# Minibinder design against a Bacillota MBL fold metallo-hydrolase

A glutamate on an exposed strand marks this site on the target, an MBL fold metallo-hydrolase from Bacillota. Near it lie a lysine-bearing helix and a patch of aromatic and aliphatic side chains. The binder has 66 residues. Every structure and outcome here is computed, with no lab measurement behind it.

Target sequence: MGLTKLTDNICFLPHEPERDRPMLAYVQGEKYSLAIDAGYSASHVKDFYEALIANNFGEPDFTVITHWHYDHTFGLHAVKGVSIAHKKTNLFLKEQQDKARDKTYIDLLKKDDIHFAKEYAQRNELNIVMSDLEFVGDITLNSIGHLDSTAEQN

Starting binder: MIIDLLIKGEEDQYYVDFNPPGDYDVPYTRVIITEDSILSIDGKYDESDFTEEELKKIKLIYKLLN

A model of the two together, with the target as the first chain:
Amino acid sequence: MGLTKLTDNICFLPHEPERDRPMLAYVQGEKYSLAIDAGYSASHVKDFYEALIANNFGEPDFTVITHWHYDHTFGLHAVKGVSIAHKKTNLFLKEQQDKARDKTYIDLLKKDDIHFAKEYAQRNELNIVMSDLEFVGDITLNSIGHLDSTAEQN
Amino acid sequence: MIIDLLIKGEEDQYYVDFNPPGDYDVPYTRVIITEDSILSIDGKYDESDFTEEELKKIKLIYKLLN
């Protein structure tokens, strides 16, 4: 699955329904580049970054997390630059990190979600981390204009 | 390391907390960041207390905010 360009500066790696992988979006601004969500795994991030490079984009300077579910967050340990999330999202990720120390929890996730089991069956080691920079209010990202942390639906 | 953005100060200064993961009640330190410097408000830390990777992230954060 290749990269889809919406404009010269805005693109995404499409949703993969067979794998339950959400889309990963990218915005190239004048000052910096911004990715939206960190995906399912290091493998998902790798596919995203390879697609970006193949289309003459760079690695993101920032990655903003819009949703706490693991298919949007468990790739965090593999992103480059600075990751950004709301404090509530980081608190949830910390809880998940603590739970994942118990292999019984990981086995339950694999049993309850075949796509999770498939994503983590091979070379993807589970490494749950929080985002580097957290906030509690609204933030505005000035990459190519205002981009609210709640504005991207995808 | 978790960085909490607190408030924008005067003259393009930003106040941030550096926290241990999962312990938001007791930050490591509160610092003022500028384009080219980090100043610990309580004097407990300076730039030599941060790794190169941490310093690169701090510079990116300043670029984001400014």
């Amino acid at each position: 699955m290749g990269l889809t360009k919406l404009t010269d500066n805005i693109c995404f790696l499409p949703h993969e329904p067979e794998r339950d992988r959400p889309m990963l979006a990218y915005v190239q601004g004048e000052k910096y580049s911004l990715a939206i969500d960190a995906g399912y795994s290091a493998s998902h991030v790798k596919d995203f970054y390879e697609a970006l490079i193949a289309n003459n984009f760079g690695e993101p300077d920032f990655t903003v997390i819009t949703h706490w579910h693991y298919d949007h967050t468990f790739g965090l340990h593999a992103v480059k630059g600075v990751s950004i999330a709301h404090k509530k999202t980081n608190l949830f990720l910390k809880e998940q990190q603590d739970k994942a120390r118990d292999k019984t929890y990981i086995d339950l996730l694999k049993k309850d979600d075949i796509h999770f089991a498939k994503e983590y069956a091979q070379r993807n080691e589970l490494n749950i981390v929080m985002s580097d920079l957290e906030f509690v209010g609204d933030i505005t990202l000035n990459s190519i204009g205002h981009l609210d942390s709640t504005a991207e639906q995808n | 390391m978790i960085i909490d953005l607190l408030i924008k100060g005067e003259e393009d200064q930003y106040y941030v907390d550096f926290n241990p993961p999962g312990d938001y009640d007791v930050p490591y330190t509160r610092v003022i960041i500028t384009e080219d410097s980090i100043l610990s408000i309580d004097g407990k830390y300076d730039e030599s207390d941060f790794t190169e990777e941490e310093l690169k992230k701090i510079k990116l954060i300043y670029k984001l905010l400014n």

At the start, binder Ile3 pairs its backbone with target Asp132 and Glu134, the glutamate in question. The binder's Tyr24 loop also reaches Glu134, while its helix lies across target Tyr32, Phe62 and Val82. Mutations always refer to the binder, and each design is compared with the reference, the best design up to that point.

## The binder's helix and first strand

Under P21E/Y24L/K57E/L60V, predicted binding is much worse. No reliable pose emerges, so any explanation rests on the old contacts. Binder Lys57 forms a salt bridge with target Asp132, which a glutamate would probably repel, and Y24L removes the hydroxyl that bonds to target Glu134. The share of each mutation is unknown.

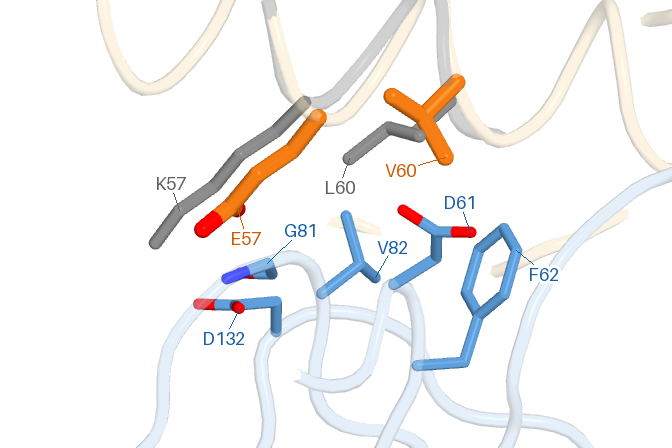
L60V and K57E laid onto the earlier pose near target Phe62, Val82 and Asp132, with old side chains gray, new ones orange and target residues blue. Here and below, any dashes link polar atoms that lie close in one sampled model; only those that persist from model to model count as bonds in the text.

For the binder carrying L5I/L60I, the modelled association is on par with the reference. Binder Ile60 keeps target Asp61 and Val82 but leaves Phe62 and Gly81. Binder Lys63 picks up Phe62 and a salt bridge to target Asp61, which may compensate. The starting design remains the reference.

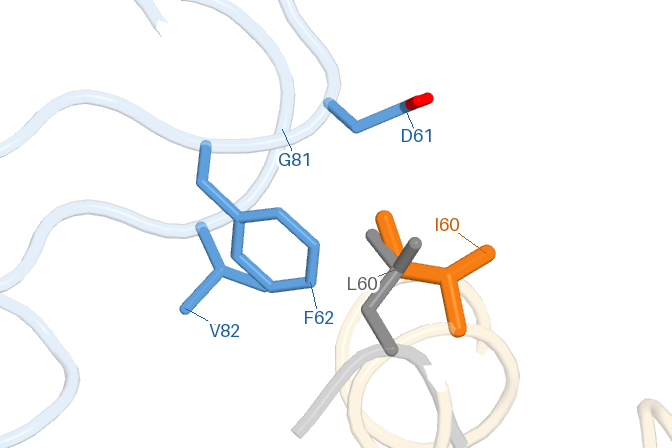
L60I beside target Asp61, Phe62, Gly81 and Val82.

Relative to the reference, L60M/I61D/K63A/N66F makes the predicted interaction far weaker. The complex cannot be placed with confidence. One plausible cause is I61D, which puts a charge where the binder's isoleucine rests on the nonpolar target residues Val82 and Leu133.

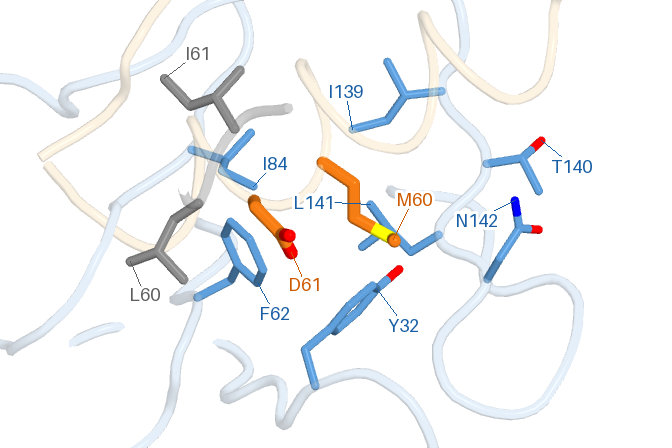
L60M and I61D laid onto the earlier pose, near target Tyr32, Phe62 and Leu141.

Introduced into the reference, D4G/P21A/G22Q/L60F produces a computed loss in binding. The pose is uncertain. Glycine gives up the binder's salt bridge to target Lys87 and may loosen the strand, while phenylalanine could crowd the space that binder Leu60 fills.

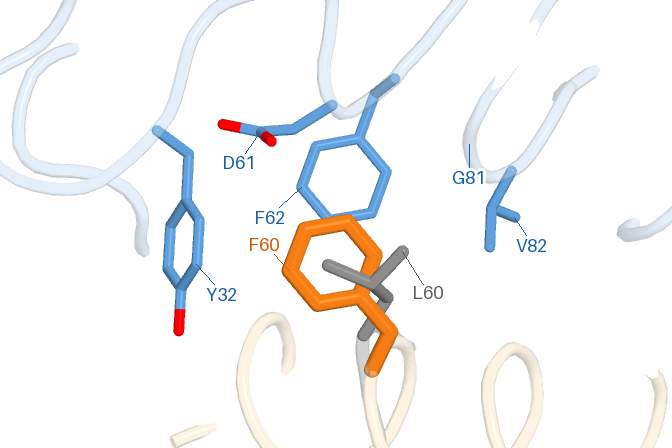
L60F with target Tyr32, Asp61, Phe62, Gly81 and Val82.

Swapped into the reference, I3H/G22E is expected to impair binding. No dependable pose results. Binder Gly22 has no steady target contact, whereas Ile3 pairs with the target strand and lies against its Leu133. A polar ring may suit that spot poorly.

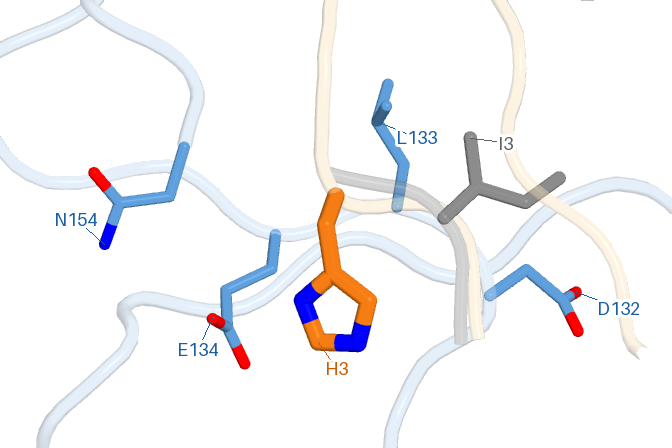
I3H along target Asp132, Leu133 and Glu134.

Under I3T/G22W/K63I/L64M, modelled binding is far worse. The binder's placement is again unresolved. Threonine offers target Leu133 less nonpolar surface, and K63I removes a hydrogen bond to the backbone of target Lys31, but neither effect is isolated.

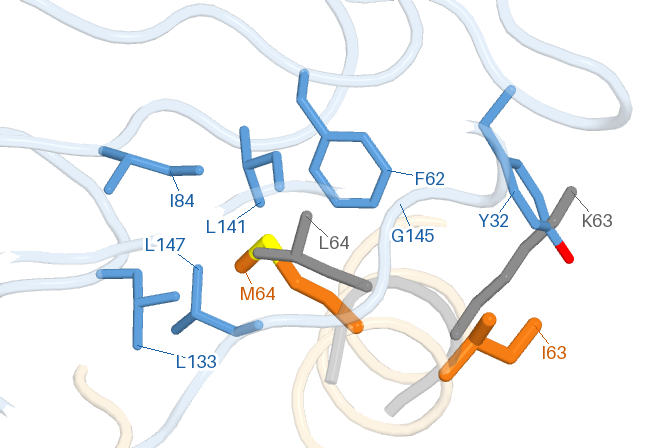
L64M and K63I near target Tyr32, Phe62 and Leu141.

## The rim and the strand pairing

For the binder carrying D49S/K59R, the predicted association is favored over the reference. Neither position touches the target steadily, before or after. Binder Tyr24 gains a hydrogen bond to target Asn90, but the contacts do not show how these mutations would cause that. This design becomes the reference.

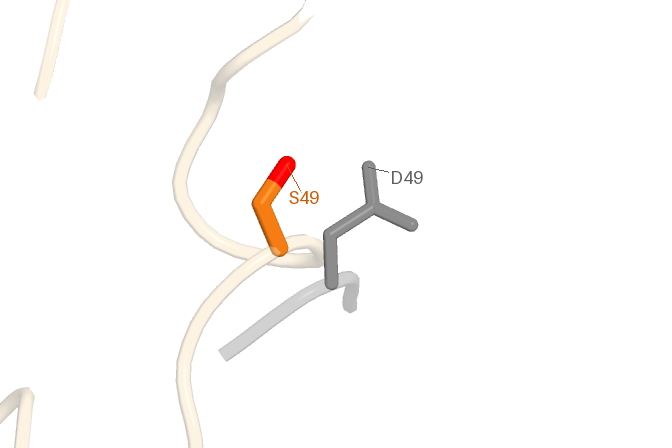
D49S, with no target residue close enough to draw.

Relative to the reference, D4E/L64I makes the computed interaction neither stronger nor weaker. Binder Glu4 keeps the salt bridge to target Lys87 and stays near the like charge of target Glu134. The pose shifts, and binder Ile64 trades target Tyr32 and Leu147 for Ile144 while holding Phe62 and Leu141. The pair is not adopted here.

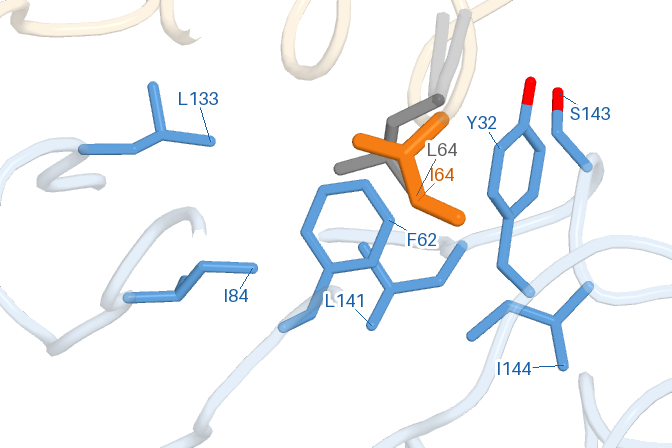
L64I among target Tyr32, Phe62, Leu141 and Ile144.

Introduced into the reference, M1R/D17T produces a large predicted loss in binding. No trustworthy pose is found. Binder Met1 only grazes target Asp132 and binder Asp17 has no steady partner, so the old contacts leave the loss unexplained.

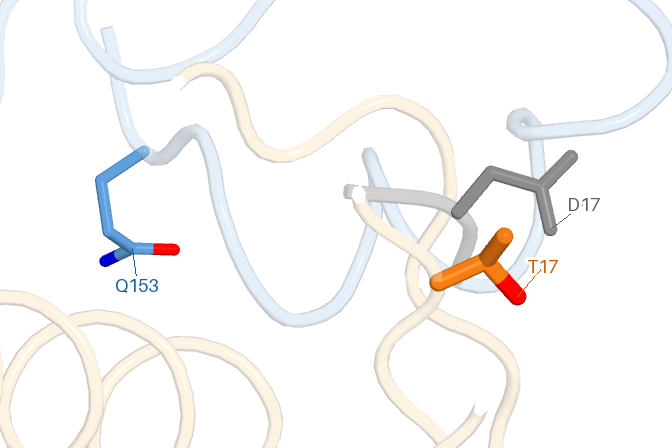
D17T near target Gln153.

Swapped into the reference, I3Y/K57R sharply impairs modelled binding. The docking is left in doubt. Arginine preserves the positive charge facing target Asp132, so suspicion falls more on the bulky tyrosine in the paired strand. Histidine and threonine at binder position 3 also accompany losses, though always alongside other mutations.

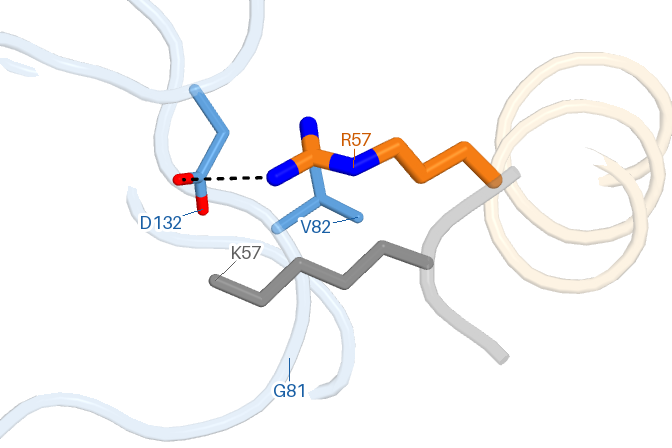
K57R beside target Gly81, Val82 and Asp132.

Under Y24L/L60A, binding is expected to be much worse. There is no firm pose to inspect. In the reference, binder Tyr24 hydrogen-bonds to target Asn90 and Glu134 and lies against Leu91, Lys94 and Met130. Leucine cannot make those side-chain hydrogen bonds, and alanine at 60 probably leaves a gap over target Phe62 and Val82.

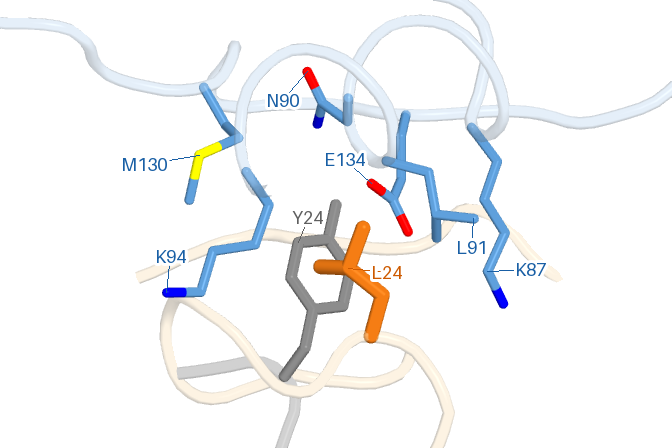
Y24L among target Asn90, Leu91, Lys94, Met130 and Glu134.

## The hydrophobic patch and the strand edge

For the binder carrying D4E/I7S/Y28F/L64I, the computed association is favored over the reference. The pose shifts. Binder Ile64 sits against target Phe62, Leu141, Ser143 and Ile144 and pairs its backbone with Asn142, while binder Leu5 and Leu65 reach target Ile139.

Since D4E/L64I alone is neutral in the same reference, the gain appears to need I7S, Y28F or both. Binder position 7 has no steady contact and Y28F removes a hydrogen bond to target Glu134, so their effect may be indirect. All four mutations are carried forward.

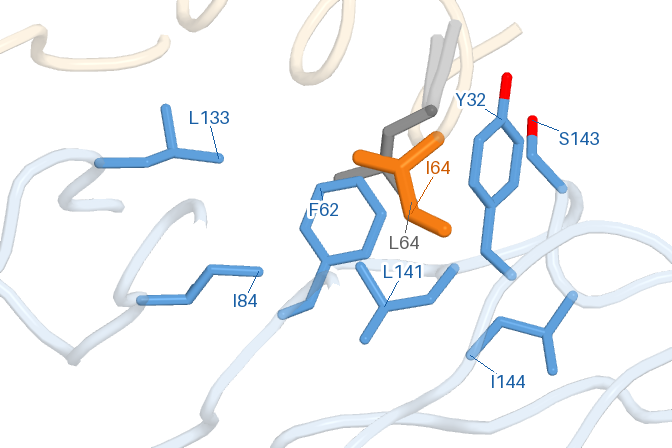
L64I with target Phe62, Leu141, Ser143 and Ile144.

Relative to the reference, L5P/N66T makes the predicted interaction stronger. Binder Pro5, which has no amide hydrogen, loses the backbone bond to target Glu134 and moves from Ile139 to Leu133. Binder Thr66 makes no steady contact. These changes do not readily explain the gain, but the design is the new reference.

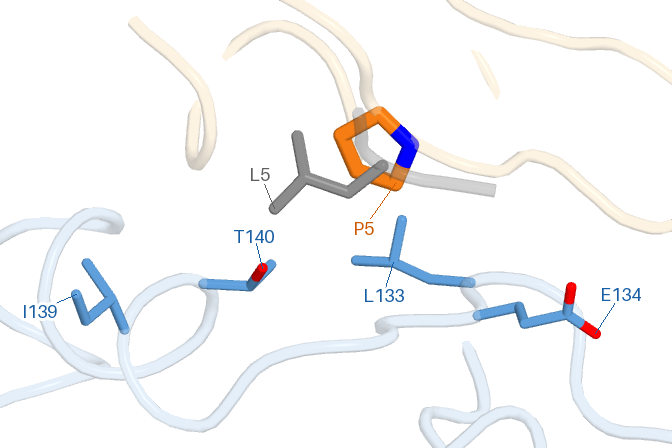
L5P beside target Leu133, Glu134 and Ile139.

Introduced into the reference, G22A/I64L produces a steep loss in modelled binding. Binder Leu64 keeps target Phe62 but loses Tyr32 and Ile144. Across the interface, binder Tyr24 no longer rests on target Asn90 and Leu91, possibly because of the neighboring alanine.

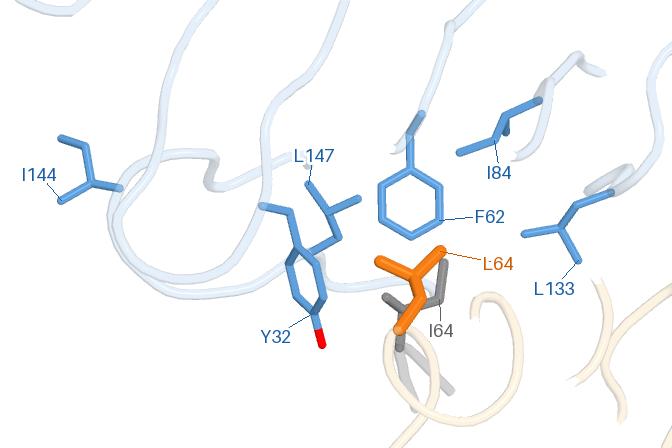
I64L near target Tyr32, Phe62 and Ile144.

Swapped into the reference, T34S/I64L greatly impairs predicted binding. Binder position 34 has no steady target contact. Leu64 touches target Tyr32, Phe62 and Leu141 but again misses Ile144. Two large losses sharing I64L suggest that isoleucine's branching suits the shifted pose, although leucine serves about as well in the earlier background.

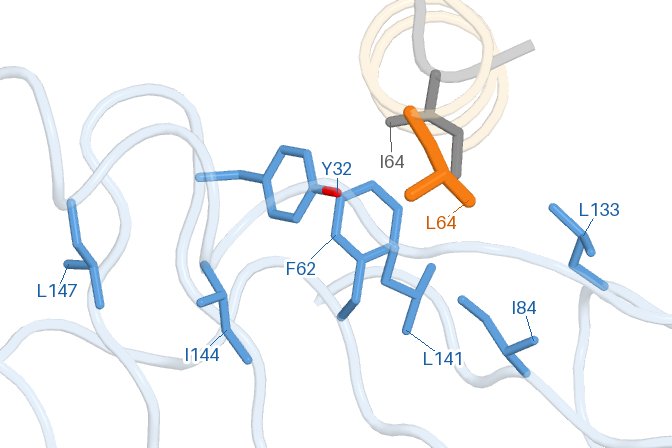
I64L among target Tyr32, Phe62, Leu141 and Ile144.

## The tyrosine loop and the helix end

Under Y24F/D25E, computed binding is worse. Without the hydroxyl, binder Phe24 loses the hydrogen bond to target Glu134 and retains only Lys94 and Met130. The salt bridge from binder position 25 moves from target Lys94 to Arg101. Either change could contribute.

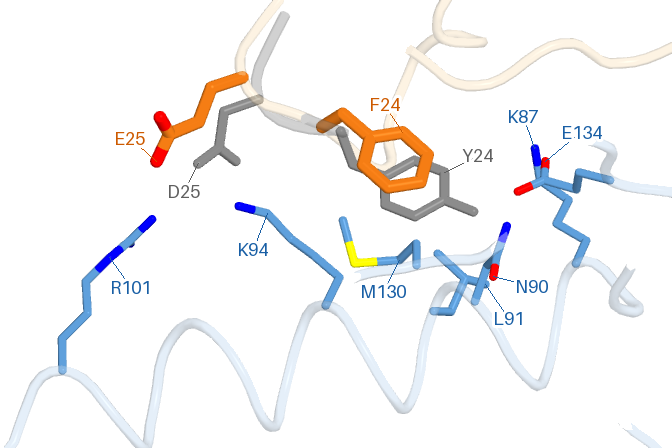
Y24F and D25E near target Lys94, Arg101, Met130 and Glu134.

For the binder carrying P5L/Y14L/F18I/K63E, the predicted association is favored over the reference. Binder Leu5 restores the backbone bond to target Glu134 and lies on Phe135 and Ile139. Binder Glu63 forms a salt bridge with target Lys31 and a hydrogen bond with Tyr32, a ring that the lysine only brushes. Binder positions 14 and 18 make no steady contact.

The charge pairing is a plausible source of the gain, but it is not isolated, and position 5 has now changed in both directions within improved designs. All four mutations enter the reference.

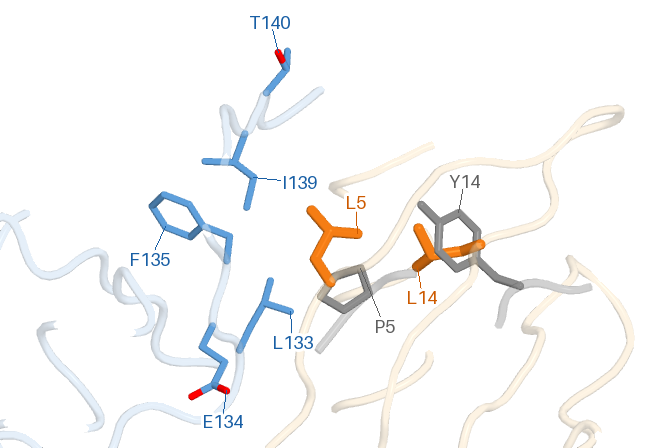
P5L and Y14L, with target Leu133, Glu134, Phe135 and Ile139.

Relative to the reference, E4Q/Y24F/K57R/L60S makes the modelled interaction much weaker. Binder Gln4 hydrogen-bonds to target Glu134 but gives up the salt bridge to Lys87. Binder Phe24 holds only target Met130, and the small, polar Ser60 leaves target Phe62 and Val82. Binder Arg57 keeps the bridge to target Asp132, so the other mutations look more responsible.

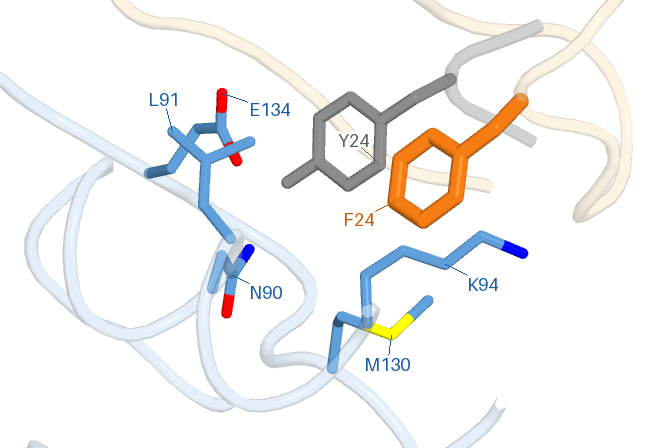
Y24F with target Asn90, Leu91, Lys94, Met130 and Glu134.

Introduced into the reference, Y24F/L60I produces a large predicted loss in binding. Binder Phe24 again loses target Glu134 and Leu91, and binder Ile60 loses target Val82. L60I is tolerated earlier alongside L5I, whereas every design lacking Tyr24 falls behind. That points toward the hydroxyl, though the cost of Ile60 may depend on the pose.

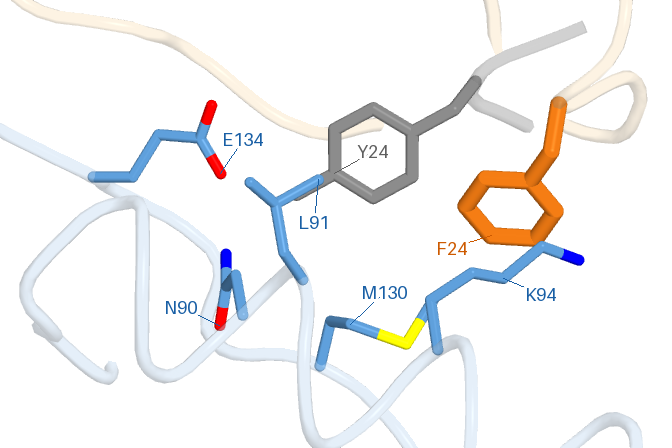
Y24F near target Leu91, Lys94, Met130 and Glu134.

## The whole interface

The best design overall is the one that introduces P5L/Y14L/F18I/K63E. It differs from the start by D4E/I7S/Y14L/F18I/Y28F/D49S/K59R/K63E/I64-for-Leu64 and N66T. Its predicted binding is far better than the start's, and its interface is modelled with confidence.

Final binder: MIIELLSKGEEDQLYVDINPPGDYDVPFTRVIITEDSILSIDGKYDESSFTEEELKKIRLIYEILT

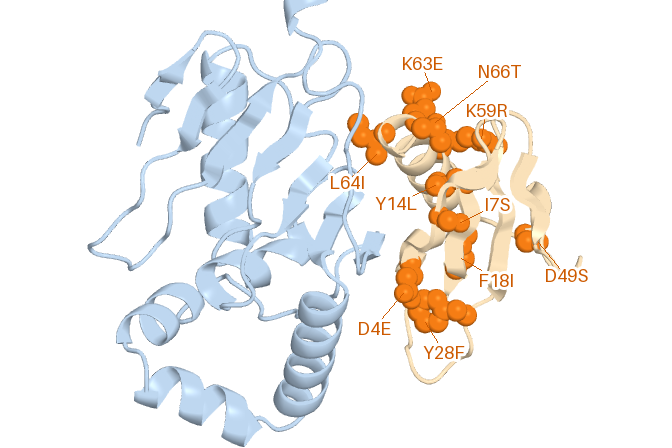
The final complex, with the target pale blue, the binder pale orange and side chains that differ from the start as orange spheres.

The predictions favor a binder strand that pairs with target Asp132 and Glu134, with isoleucine at position 3 over target Leu133 and an acidic residue at 4 facing target Lys87. Leucine at 5 extends the pairing, though proline is tolerated. In the loop, they favor tyrosine at 24, with its ring against the target helix and its hydroxyl on Glu134.

On the binder helix, they favor a positive charge at 57 for target Asp132 and glutamate at 63 for target Lys31 and Tyr32. Leu60, Ile61, Ile64 and Leu65 supply aliphatic cover for the target patch formed by Phe62, Val82, Leu133, Ile139, Leu141 and Ile144.

They disfavor replacing binder Tyr24, polar or aromatic residues at 3, small residues at 60, acids at 57 or 61, and leucine at 64 in the shifted pose. Each preference is inferred from designs with several mutations, so none is established on its own.